Engineer: This site on a Streptomyces antibiotic biosynthesis monooxygenase mixes greasy side chains with charged ones across helices and strands. How does a nanobody cover such a surface without stranding polar groups away from water?

The target is: MIVLVNVFQVRRSTAEFEREFARAAECMRAQPGFLHHRLLRSLGTGSTYVNVAEWQDEQSLRDALARPEVTERLRPLAAFATGRPTVCRPVLDGSPLEV

The starting nanobody is: EVQLVESGGGLVQPGGSLRLSCAASGRTISTLNKAWYRQAPGKGRELVAGIDVGGSTGYADSVKGRFTISRDNAKNTLYLQMNSLRPEDTAVYYCVAVDNPDIEDFWLFIFLDNYWGQGTLVTVSS

Analyst: All structures and outcomes here are computed predictions, with no lab measurement behind them. Numbering runs sequentially along each chain, not by an antibody scheme. The binder starts out touching mainly through its CDR3 loop. Its Phe111 lies against target Leu4, Asn6, Leu65, Leu74 and Pro85, with a backbone-to-backbone hydrogen bond to Gly83. Each variant is built on and compared with the reference, the best design so far.

Engineer: Could I103R/L108I/I110L cost the binder some of its grip?

Analyst: Yes, the predicted grip loosens greatly. In the reference, binder Ile103 rests on target Pro85, binder Leu108 on Pro85 and Val87, and binder Ile110 on Thr71, Leu74 and Arg75. The variant has no reliable pose, and the blame cannot be divided.

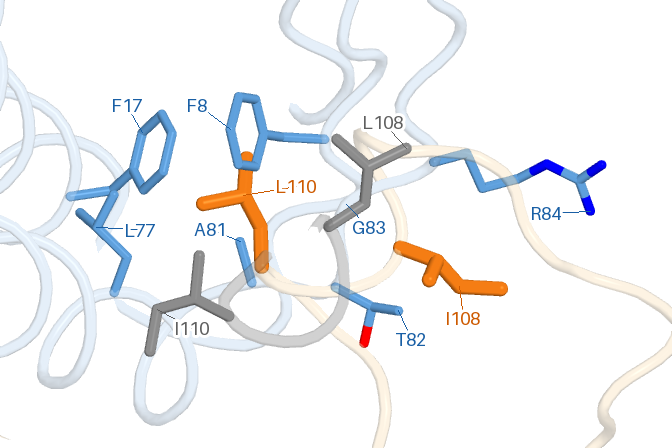
I110L/L108I laid onto the earlier pose near target Phe8, Leu77 and Thr82, with old side chains gray, new ones orange and target residues blue. In every panel, a dashed line is a polar contact in that particular model; the text follows the consensus of the predictions, so the two can differ.

Engineer: Would L108V be a step backward?

Analyst: Yes, predicted binding worsens sharply. Leucine covers target Pro85 and Val87, whereas valine yields no trustworthy placement. The shorter, beta-branched side chain may fail to reach that patch.

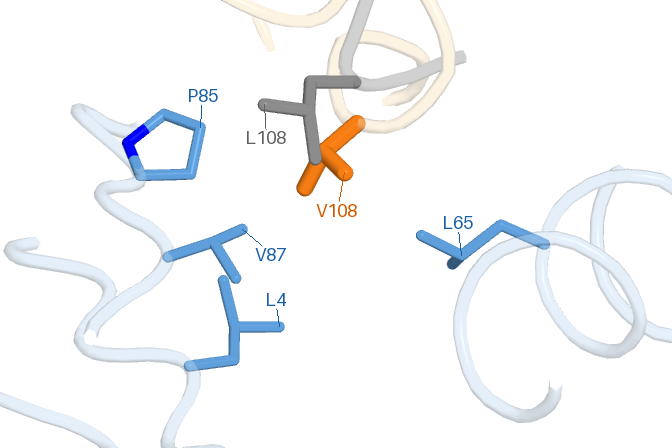
L108V with target Leu4, Leu65, Pro85 and Val87.

Engineer: Does L112A bind more tightly or more loosely than the reference?

Analyst: Far more tightly, by prediction, and it becomes the reference. Leucine leans on target Pro85, while alanine only grazes Ala78 and Gly83. Perhaps the larger side chain keeps the loop from settling against the target.

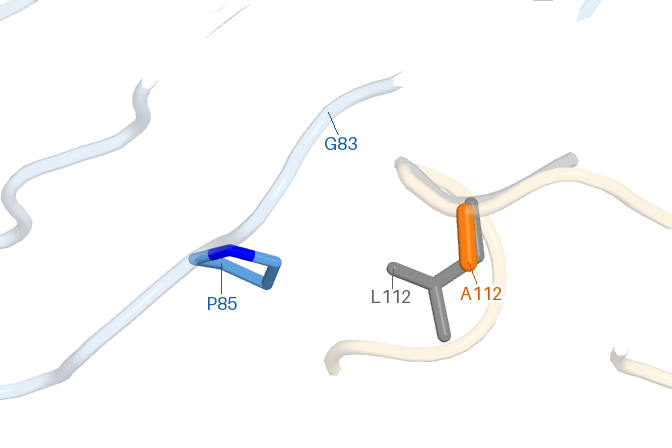
L112A with target Gly83 and Pro85.

Engineer: Is W107G/I110P/D113E an improvement or a regression?

Analyst: A large predicted regression, in a different pose. Glycine loses tryptophan's contacts with target Arg62 and Leu65, though proline still meets Leu74 and Arg75 and adds Thr71. Binder Asp113 has a salt bridge to target Arg11 and a hydrogen bond to Thr82, whereas glutamate merely brushes Thr82. Any of these edits could contribute.

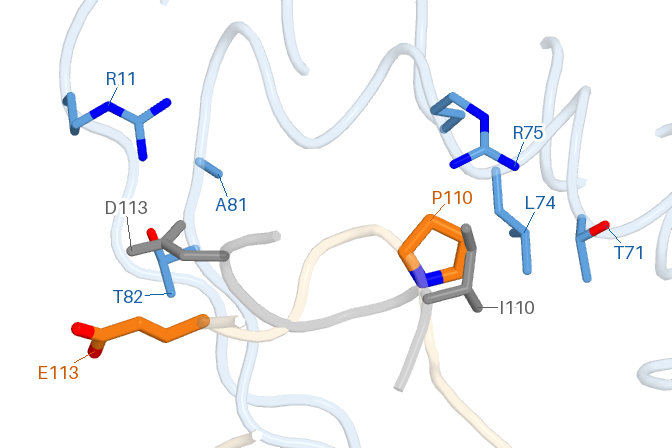
I110P/D113E with target Arg11, Leu74, Arg75 and Thr82.

Engineer: Predict the effect of W107Y/L108Q/F111M on complex formation.

Analyst: It is predicted to be strongly disfavoured. The original side chains form a hydrophobic face over target Leu65, Pro85 and their neighbours, and no dependable pose remains. Reduced aromatic surface and added polarity are both plausible causes.

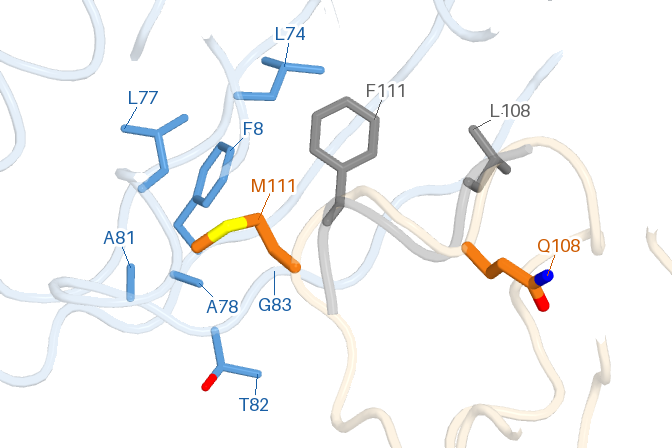
F111M/L108Q with target Phe8, Leu74, Leu77 and Gly83.

Engineer: Could N100K/D105Y/L108M loosen the binder's hold?

Analyst: Yes, the modelled hold is much weaker, with no clear placement. Binder Asn100 sits beside target Arg84, which might repel lysine. Tyrosine removes a negative charge near target Glu58, and methionine replaces the leucine on Pro85 and Val87, but their effects cannot be separated.

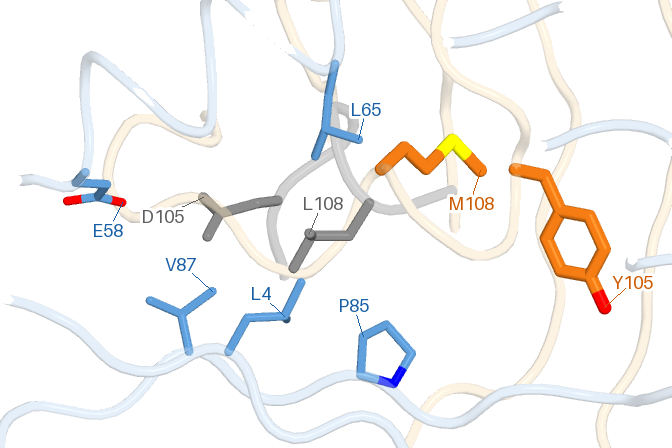
L108M/D105Y with target Glu58, Pro85 and Val87.

Engineer: Would K34M/G58E/E104D set the binder back?

Analyst: Yes, expected binding is far worse. None of these binder positions, in CDR1, CDR2 and CDR3 respectively, steadily touches the target in the reference, and the variant's pose is uncertain. The contacts don't explain this loss.

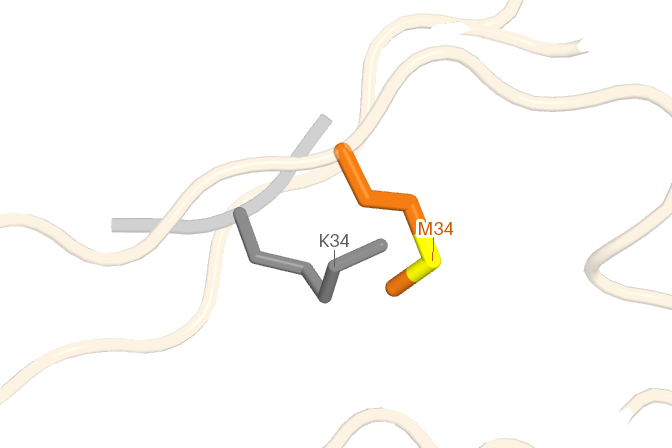
K34M, with no target residue close enough to draw.

Engineer: Does F106V make binding tighter or looser?

Analyst: Tighter in the prediction, so it joins L112A in the reference. Neither phenylalanine nor valine makes lasting contact with the target. Binder Asp105 no longer sits close to the like charge of target Glu58, so the benefit may be indirect.

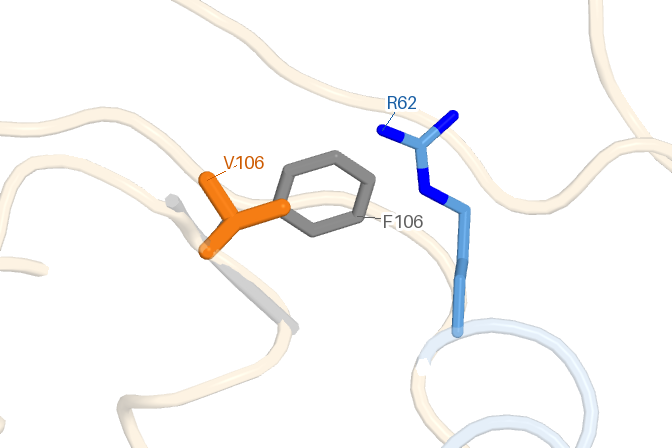
F106V with target Arg62.

Engineer: In terms of binding, is D113E an improvement or a regression?

Analyst: A predicted regression. Glutamate keeps the salt bridge to target Arg11 but loses the hydrogen bond and packing with Thr82. Its extra methylene probably spoils the local fit. New contacts from binder Arg45 to target Glu72, and from binder Asn100 to the target's Gly83 backbone, don't compensate.

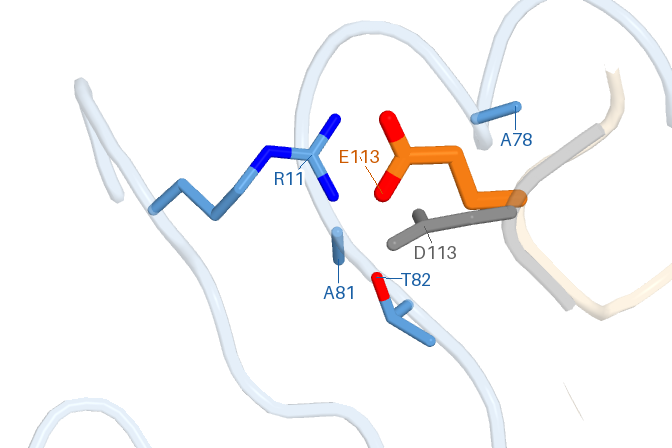
D113E with target Arg11 and Thr82.

Engineer: What should N100D do to complex formation?

Analyst: It is predicted to leave it about the same, and the reference stays. Asparagine skims target Gly83 and Arg84, while aspartate forms a salt bridge with Arg84. The cost of pulling water off both charges may cancel their attraction.

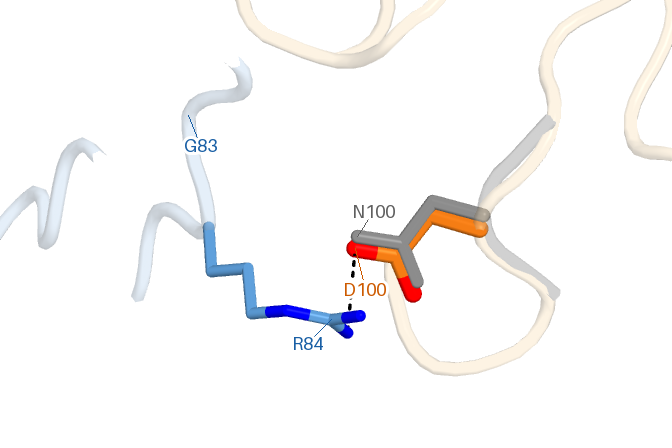
N100D with target Gly83 and Arg84.

Engineer: Could N100D/I110W/N114D cost some grip?

Analyst: Yes, a great deal of predicted grip, leaving no credible pose. N100D alone is about neutral, which points toward the other edits. Tryptophan may be too bulky where isoleucine meets target Leu74 and Arg75, and N114D puts a charge beside target Ala78.

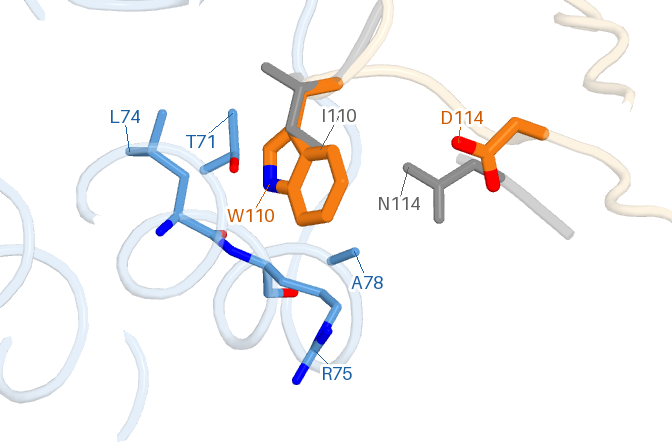
I110W/N114D with target Thr71, Leu74, Arg75 and Ala78.

Engineer: Would F111Y/A112Q/N114M be a step backward?

Analyst: Yes, computed binding falls steeply and the pose shifts. Tyrosine holds none of phenylalanine's contacts, including the backbone bond to target Gly83. Glutamine grazes target Ala78 and Gly83 as alanine does, and methionine loses a light touch on Ala78. A hydroxyl may suit that largely nonpolar pocket poorly, though this variant doesn't isolate it.

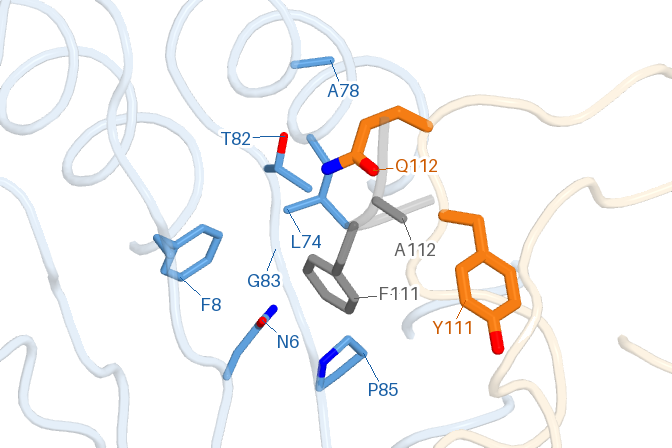
F111Y/A112Q with target Asn6, Leu74, Ala78, Gly83 and Pro85.

Engineer: Does I103S/F111D/D113F bind more tightly or more loosely?

Analyst: Much more loosely, as modelled, with no settled pose. The edits remove the isoleucine on target Pro85, the aromatic ring among the target's leucines, and the partner of target Arg11. Burying aspartate in place of that ring would probably be costly, but its share is unknown.

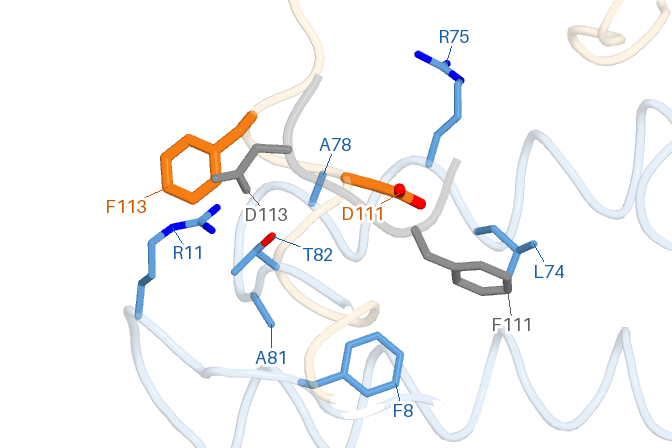
F111D/D113F laid onto the earlier pose, with target Phe8, Arg11, Leu74 and Thr82.

Engineer: Is D113F alone an improvement or a regression?

Analyst: A severe predicted regression, again without a reliable placement. Phenylalanine cannot reproduce aspartate's polar bonds to target Arg11 and Thr82, and its ring may be too large for the space. This variant cannot distinguish lost bonds from added bulk.

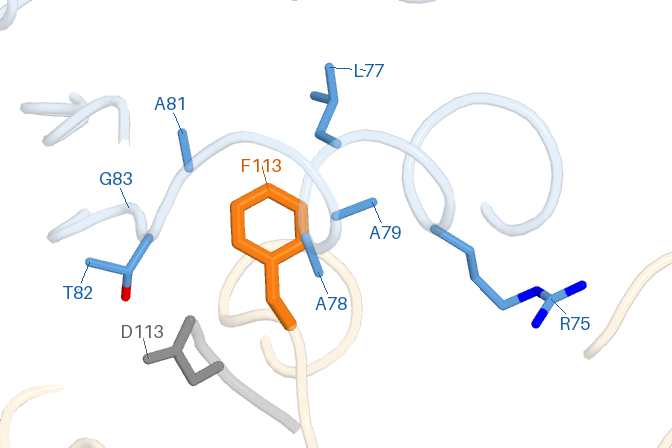
D113F laid onto the earlier pose, with target Ala78, Ala81 and Thr82.

Engineer: Predict how W107M affects complex formation.

Analyst: It is predicted to be disfavoured. Tryptophan spans Arg62, Leu65 and Ala66 on a target helix, and methionine keeps Leu65 and Ala66 but loses Arg62. The broad indole ring probably covers this surface better than a narrow, flexible chain.

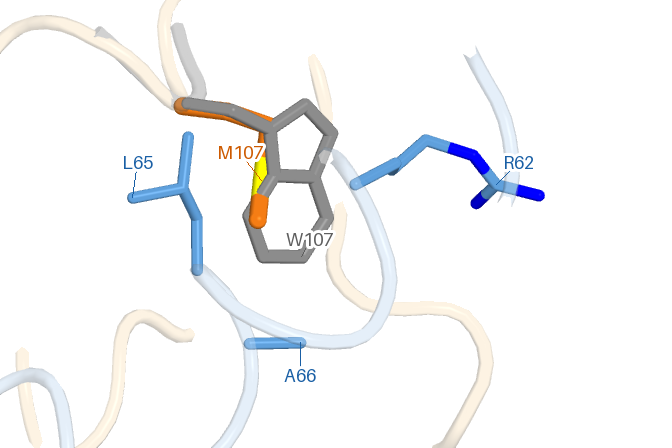
W107M with target Arg62, Leu65 and Ala66.

Engineer: Could L108F weaken the grip?

Analyst: Yes, the expected grip weakens drastically. Phenylalanine retains target Pro85 and Val87 and adds Leu61 and Leu65. Elsewhere, binder Asn100 bonds to target Gly83 and binder Ile110 reaches target Thr71, but binder Asp113 loses its hydrogen bond to target Thr82. The contacts don't readily explain so large a drop; the ring may strain the loop's fit.

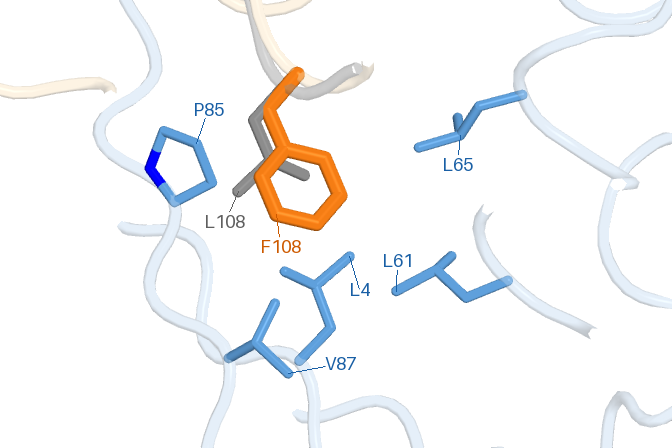
L108F with target Leu61, Leu65, Pro85 and Val87.

Engineer: Would L108I/F111Y/A112V move the binder backward?

Analyst: Yes, predicted binding is much poorer, and no convincing pose emerges. Each edit looks conservative, yet together they alter the branching over target Val87, add a hydroxyl near Leu74 and add bulk beside Gly83. This stretch of the binder seems to need a precise shape.

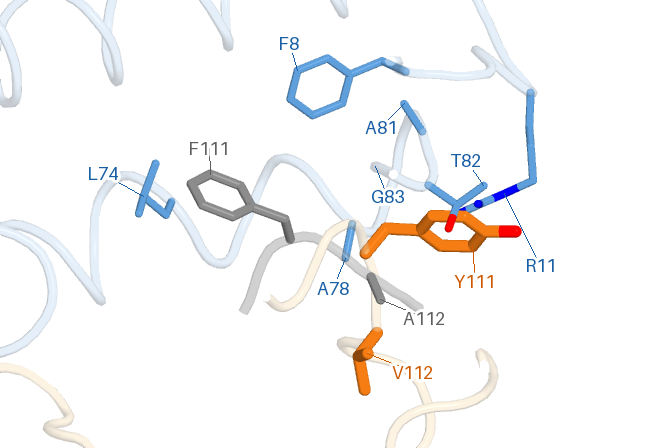
F111Y/A112V with target Phe8, Leu74, Ala78 and Gly83.

Engineer: Is binding tighter or looser with A112F?

Analyst: Far looser, by prediction. Phenylalanine presses on target Gly83, Arg84 and Pro85, where alanine hardly touches the surface. Since leucine also fares much worse than alanine, I infer that bulk here hinders the seating of the loop despite adding contact.

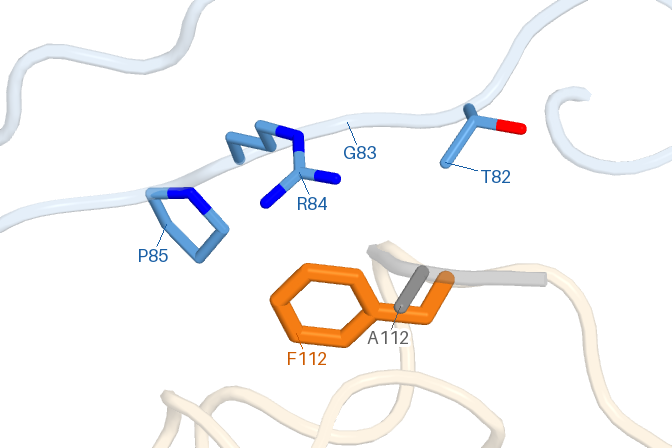
A112F with target Gly83, Arg84 and Pro85.

Engineer: Is D52T/D102E/D113A an improvement or a regression?

Analyst: A predicted improvement, and it becomes the reference. Binder position 52 has no stable target contact either way. Binder Glu102 forms a salt bridge with target Arg84, which the shorter aspartate only brushes. Binder Ala113 gives up target Arg11 and Thr82 and just grazes Ala78. Meanwhile, binder Asn114 hydrogen-bonds to target Thr82, binder Asn100 bonds to the target's Gly83 backbone, and binder Ile110 reaches target Thr71. These gains may outweigh the lost bonds, but no single edit can take the credit.

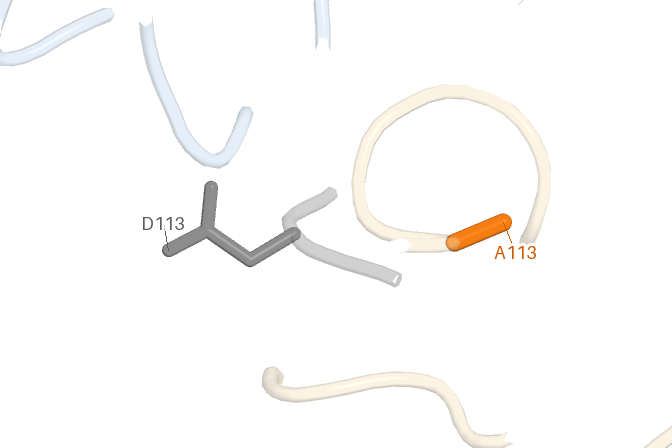
D113A, with the earlier binder laid onto the variant's pose and no target residue close enough to draw.

Engineer: Which design ranks best overall?

Analyst: The one carrying D52T/D102E/F106V/L112A/D113A. It is predicted to bind far better than the start, with a confidently modelled interface.

Its sequence is: EVQLVESGGGLVQPGGSLRLSCAASGRTISTLNKAWYRQAPGKGRELVAGITVGGSTGYADSVKGRFTISRDNAKNTLYLQMNSLRPEDTAVYYCVAVDNPEIEDVWLFIFAANYWGQGTLVTVSS

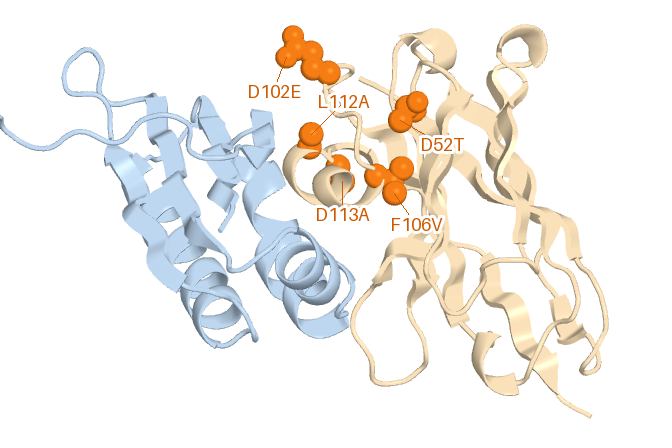
The whole final complex, with the target pale blue, the binder pale orange and side chains that differ from the start as orange spheres.

Engineer: What does this target want from a binder?

Analyst: The predictions favour a closely fitted hydrophobic core in CDR3. That means a broad aromatic, Trp107, against the target helix at Arg62 and Leu65, and leucine at 108 over target Pro85 and Val87. They also favour keeping binder Phe111 among the target's leucines, with its backbone bonded to Gly83, and the aliphatic Ile103 and Ile110, although those positions change only alongside others.

Around that core, they favour alanine at binder position 112, valine over phenylalanine at 106, and polar partners for the target's rim. In the best design, binder Asn114, Asn100 and Glu102 meet target Thr82, Gly83 and Arg84 respectively. The binder's framework contributes too, with Tyr37 on target Thr71, Arg45 and Trp116 on target Arg75, and Asp61 paired with target Arg62. The salt bridge to target Arg11 is dispensable, at least when alanine at 113 comes with its companion edits.

They disfavour bulk at binder position 112, glutamate or phenylalanine at 113, valine or phenylalanine at 108, and methionine at 107. An added contact or salt bridge alone doesn't ensure better predicted binding, and the predictions appear to favour whatever lets the whole loop fit.